# Reading a nanobody interface on a bacterial Lipo-like protein

The binder covers a surface of the bacterial Lipo-like protein made of several strands and their neighbouring loops, where greasy side chains lie among polar and charged ones. All structures here are modelled, and every effect on binding is a computer's judgement of the predicted interface, not a measurement.

Target sequence: MIRTTIAIALAASVSACAASPESKPKPTSPAVAEVTGTLIWRERILLPPSKVTIQLLDVSLMDAPSKVIAEQVVEGVRSPPVAFKLAFDPKKIEPHARYTVSARVETDGQLRFITDTHNPVITNGVKNLEIVAVGVQR

Starting nanobody sequence: EVQLVESGGGLVQAGGSLRLSCAASGSTSSSTLMRWYRQAPGKQRELVASINNDGNTYYVDSVKGRFTISRDNAENTLYLQMNSLKPEDTAVYYCWDLREGPAWNPYWGQGTQVTVSS

Residues are numbered sequentially along each chain, not by an antibody scheme. The binder's CDR3 loop lies across target Q55, L57, S66 and I114, while its CDR1, CDR2 and framework reach toward target D116 and the stretch from G135 to R138.

Each mutant is built on the reference, the best design so far, and compared with it. Mutated positions always belong to the binder, and the residues they touch belong to the target.

## The central patch and its rim

What follows from R to A at position 35, S to N at 50 and A to L at 103? R35 forms a salt bridge with target D116 and a hydrogen bond to the G135 backbone. S50 bonds to the R138 backbone, and A103 rests on L57 and S66.

Result: The mutant ranks far lower, with no reliable binding pose. Losing the charge pair is a plausible cause, but the three mutations cannot be separated.

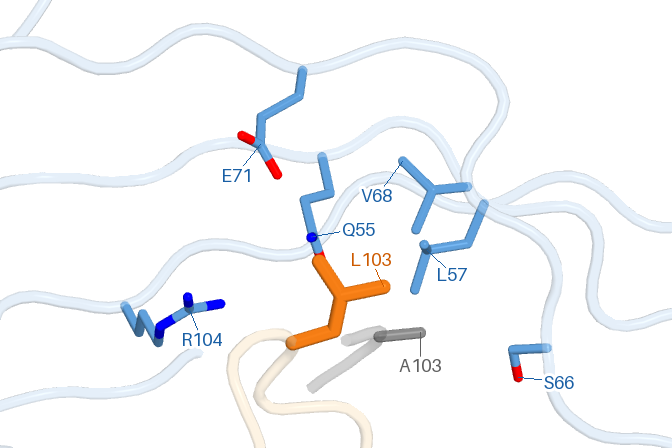
A to L at 103, overlaid on the reference pose near Q55, L57 and S66, with the old side chain gray, the new one orange and target residues blue. In every panel, a dashed line is a polar contact in that particular model; the text goes by what most predictions agree on, which may be fewer bonds.

How does the interface take W to Y at position 96, A to F at 103 and N to Y at 105? W96 lies against target D116 and hydrogen-bonds to its backbone. A103 and N105 both touch L57.

Result: The predicted effect is strongly negative, and the model cannot place the binder with confidence. Two added rings may crowd L57, while tyrosine may not reproduce tryptophan's fit.

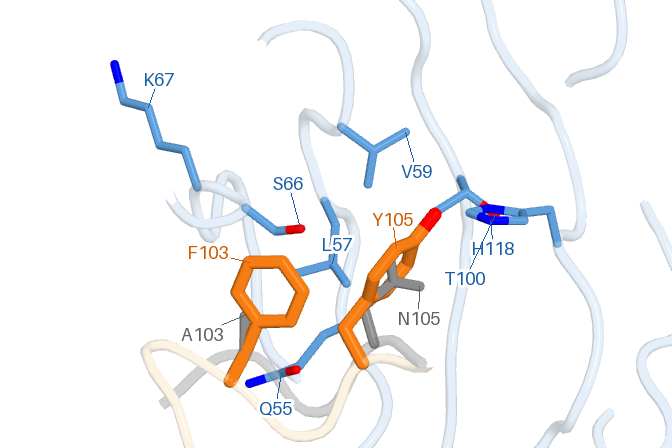
A to F at 103 and N to Y at 105, overlaid on the reference pose near L57, V59 and S66.

What about L to Y at position 33, S to T at 50 and W to F at 96? L33 contacts target V136, while S50 and W96 bond to the backbone at R138 and D116, respectively.

Result: This mutant ranks far lower and has no dependable pose. Phenylalanine lacks tryptophan's hydrogen-bonding NH, and the larger side chains at 33 and 50 may also fit poorly.

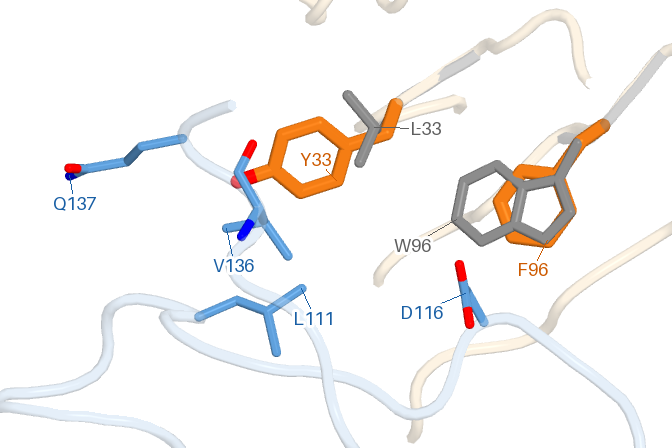
L to Y at 33 and W to F at 96, overlaid on the reference pose near D116 and V136.

What comes of T to I at position 28 and Y to L at 107? Neither original residue keeps a steady contact with the target.

Result: The mutant ranks higher and becomes the reference, carrying both mutations forward. Neither new residue makes steady contact either, so the contacts do not explain the gain.

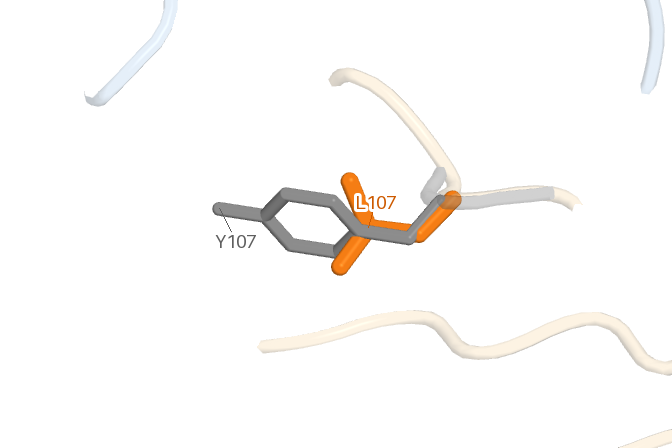
Y to L at 107, with no target residue close enough to be drawn.

## Binder residues facing D116

What happens with R to D at position 35, W to T at 96 and P to R at 106? R35 pairs with target D116 and now bonds to the backbone at both G135 and R138. W96 lies on D116, and P106 grazes T115 and D116.

Result: The predicted effect is strongly negative, with no trustworthy pose. Aspartate at 35 would probably repel D116, and threonine offers much less surface than tryptophan.

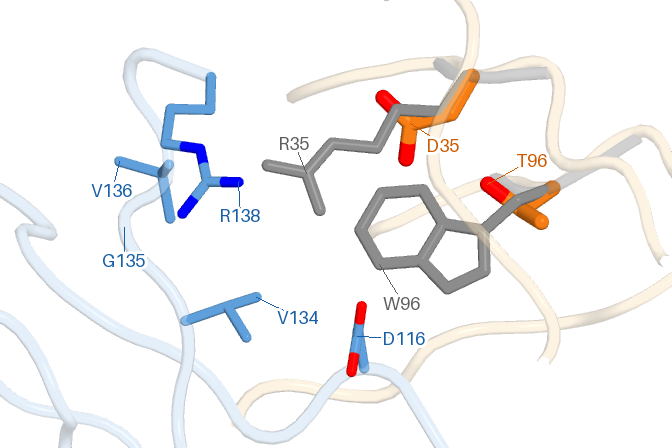
R to D at 35 and W to T at 96, overlaid on the reference pose near D116 and G135.

How do Y to D at position 58, W to R at 96 and P to L at 106 fare? Y58 leans on target R138, W96 covers D116 and bonds to its backbone, and P106 brushes T115 and D116.

Result: The design ranks far lower, and its placement is uncertain. Both new charges could in principle meet opposite ones, but that may not make up for two lost aromatic surfaces.

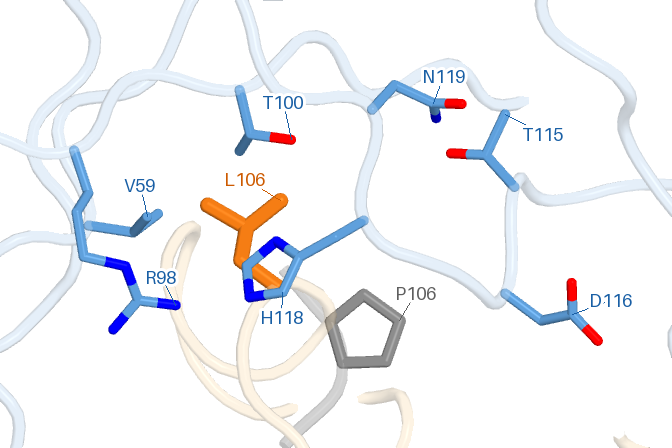
P to L at 106, overlaid on the reference pose near T115, D116 and H118.

What is the effect of L to M at position 33, R to Q at 35 and L to I at 98? The leucines touch target V136 and I114, respectively, and R35 holds D116 and the nearby backbone.

Result: No convincing pose emerges, and the mutant ranks far lower. Glutamine can hydrogen-bond but lacks arginine's charge and reach, which may matter more than the two hydrophobic swaps.

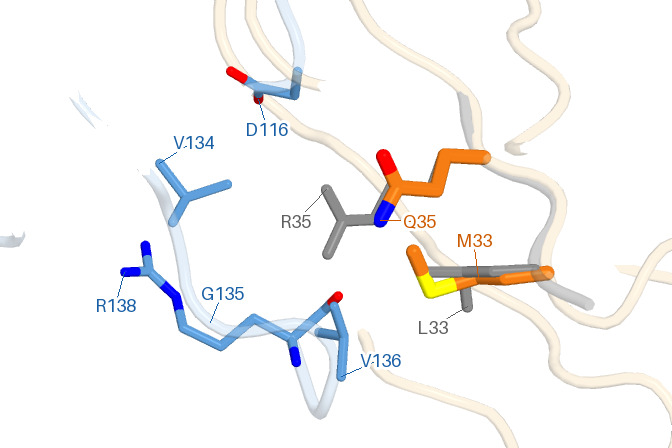
L to M at 33 and R to Q at 35, overlaid on the reference pose near D116 and V136.

Where do N to D at position 52, N to D at 105 and P to F at 106 lead? N52 has no steady partner. N105 touches target L57 and hydrogen-bonds to S66, while P106 only skims T115 and D116.

Result: The predicted effect is positive, and all three mutations enter the reference. D52 still has no steady contact. D105 lies against L57 and S66 and bonds to S66 and H118, while F106 spreads over D116, T117 and H118. Binder W104 loses a backbone hydrogen bond to target S102. The added bond and broader packing probably help, though no single mutation can be credited.

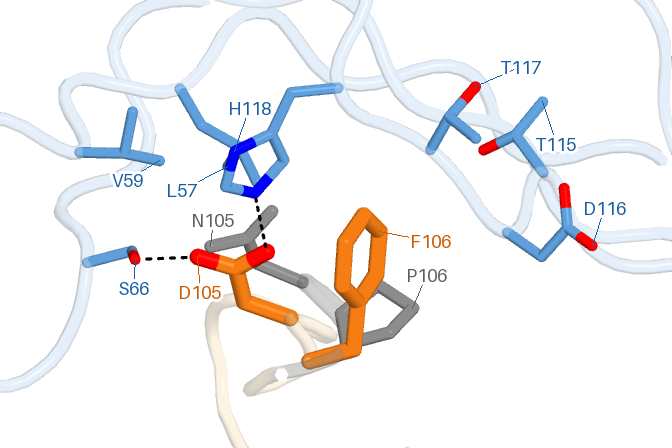
N to D at 105 and P to F at 106, near L57, S66, D116, T117 and H118.

## From target S66 to V136

What do L to F at position 33, D to E at 105 and F to H at 106 bring? L33 meets target V136, D105 bonds to S66 and H118, and F106 covers D116 through H118.

Result: The mutant ranks far lower, without a credible pose. Glutamate keeps the charge but may overshoot its partners, and histidine is a smaller, more polar ring.

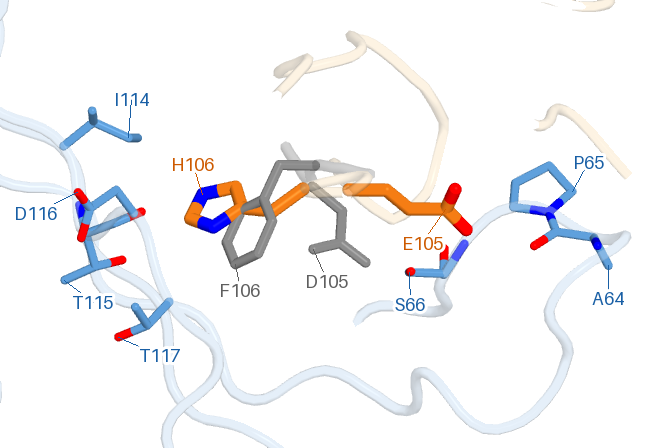
D to E at 105 and F to H at 106, overlaid on the reference pose near S66, D116 and T117.

What follows from R to H at position 35, Y to T at 58 and F to E at 106? In this reference, R35 bonds to the target's G135 backbone, Y58 rests on R138, and F106 lies over D116 through H118.

Result: The predicted effect is strongly negative, leaving the pose unresolved. Histidine may be too short at 35, and glutamate would bring negative charge close to D116.

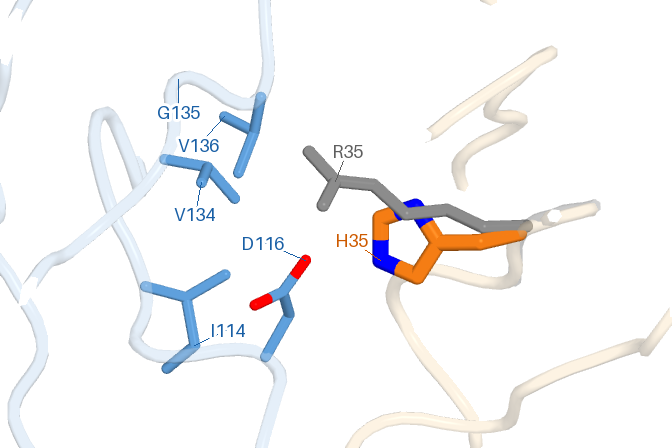
R to H at 35, overlaid on the reference pose near D116 and G135.

How does the binder respond to W to S at position 104, D to R at 105 and F to Y at 106? W104 presses on target R104 and L111, with its backbone bonded to Q55. D105 bonds to S66 and H118, and F106 covers D116 through H118.

Result: It ranks far lower and cannot be placed reliably. Serine gives up a broad packing surface, and arginine cannot accept hydrogen bonds as aspartate does. Either could contribute.

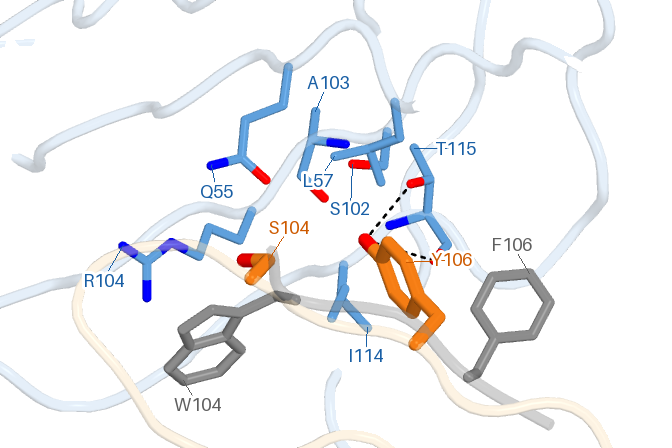
W to S at 104 and F to Y at 106, near Q55, R104 and I114.

What about L to A at position 33, R to Y at 35 and F to Y at 106? The original residues meet target V136, the G135 backbone, and D116 through H118, respectively.

Result: The predicted effect is strongly negative, with no settled pose. Alanine may leave a gap beside V136, and R35 is lost, so tyrosine at 106 cannot be judged alone.

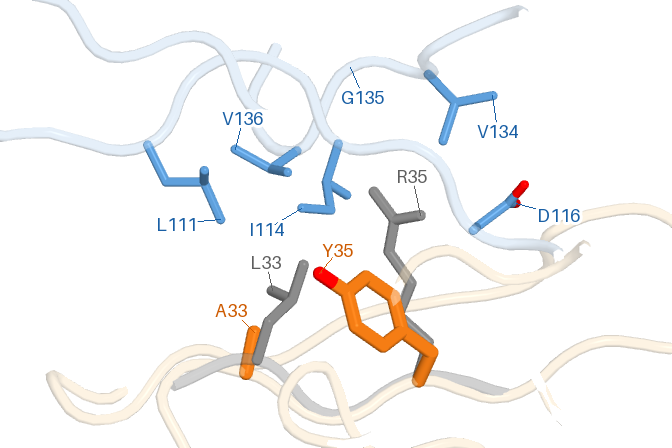
L to A at 33 and R to Y at 35, overlaid on the reference pose near D116, G135 and V136.

## The CDR loops and their edges

What comes of L to F at position 33 and F to W at 106? L33 sits against target V136, and F106 against D116, T117 and H118.

Result: The mutant ranks lower. Both larger residues keep the same partners. Elsewhere, binder W96 and W104 lose their hydrogen bonds to target D116 and Q55, and D105 leaves L57, while D105 and W108 gain bonds to the target backbone at S66 and D116. The extra bulk probably shifts the fit.

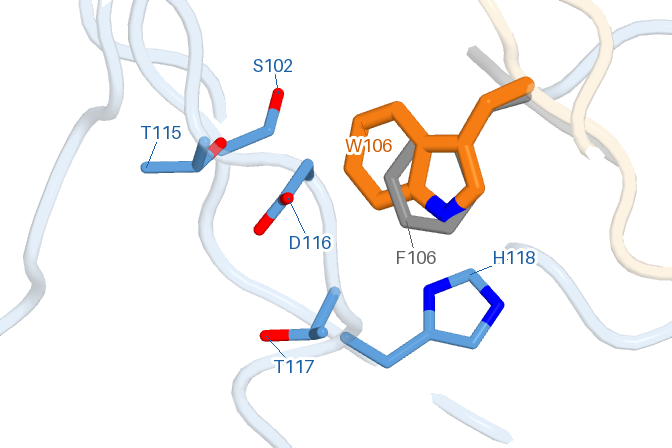
F to W at 106, near D116, T117 and H118.

What happens with T to V at position 32, M to T at 34 and L to Y at 107, which restores the starting tyrosine? None of the outgoing residues touches the target steadily.

Result: This mutant ranks higher and becomes the reference with all three mutations. V32 grazes target L111, Y107 brushes P65 and S66, and T34 makes no steady contact. Binder E1 gains a backbone-to-backbone hydrogen bond with target D63, while binder Y37 and W96 lose their bonds to D116. These mixed changes do not clearly explain the gain.

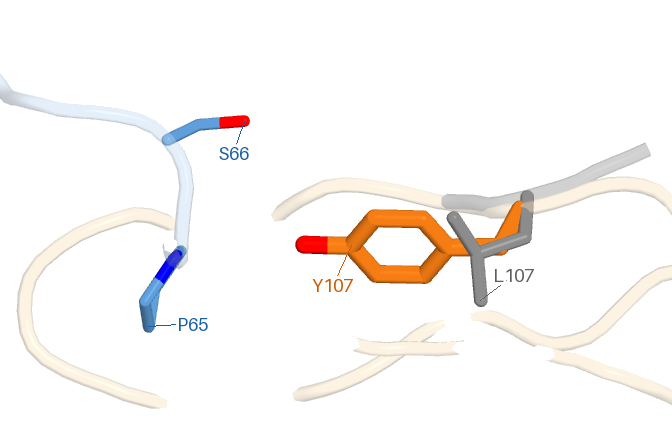
L to Y at 107, near P65 and S66.

How do Y to V at position 58 and F to R at 106 fare? Y58 lies along target R138, and F106 covers D116 through H118.

Result: The predicted effect is strongly negative. V58 touches Q137 instead. R106 turns to target I114, bonding to T115 and the target's A103 backbone. Binder Y37 and W96 regain bonds to D116, and D105 adds one to the S66 backbone. However, W104 loses its bond to Q55, and D105 loses L57 and H118. The new hydrogen bonds apparently cannot replace the lost packing and CDR3 contacts.

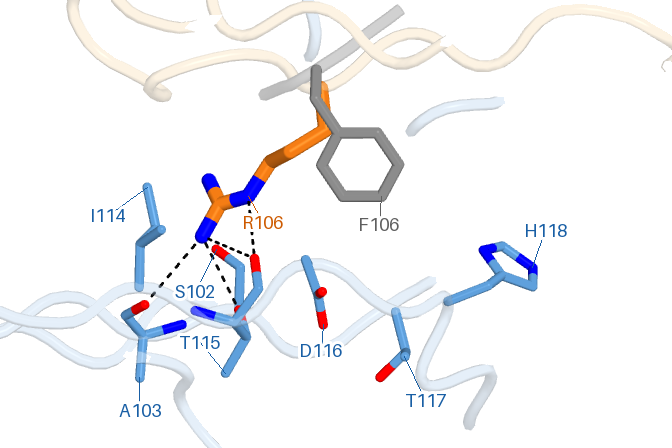
F to R at 106, near I114, T115 and D116.

## What this target wants from a binder

The best design carries I28, V32, T34, D52, D105 and F106. It ranks far higher than the start, and its predicted interface is moderately confident.

Final nanobody sequence: EVQLVESGGGLVQAGGSLRLSCAASGSISSSVLTRWYRQAPGKQRELVASIDNDGNTYYVDSVKGRFTISRDNAENTLYLQMNSLKPEDTAVYYCWDLREGPAWDFYWGQGTQVTVSS

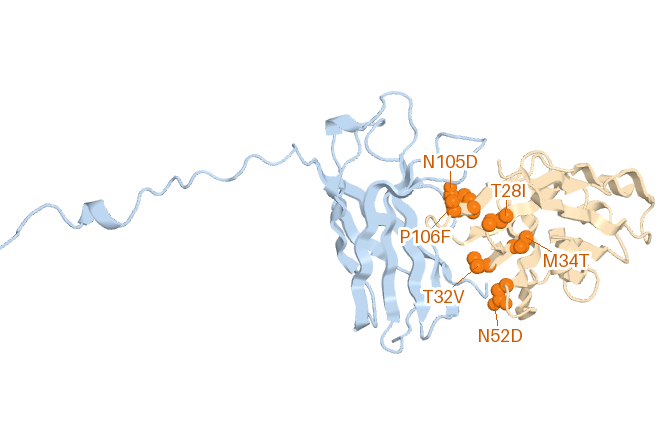
The final complex, with the target pale blue, the binder pale orange and side chains that differ from the start as orange spheres.

The predictions favor a long, positive side chain at binder position 35, where arginine pairs with target D116, and tryptophan at 96 over I114 and D116. Leucines at 33 and 98 suit the hydrophobic patch of target I114 and V136, and tyrosine at 58 gives R138 a flat surface.

In CDR3, they favor backbone bonds from P102 and W104 to target Q55, a small residue at 103, and the W104 ring against target R104 and L111. A short hydrogen-bond acceptor at 105 suits S66 and H118, with phenylalanine at 106 covering D116 through H118.

They disfavor replacing R35 or W96, adding bulk at 33 or 103, lengthening 105, and putting charge at 106. Every mutant changes several positions, so these preferences remain inferences about predicted binding.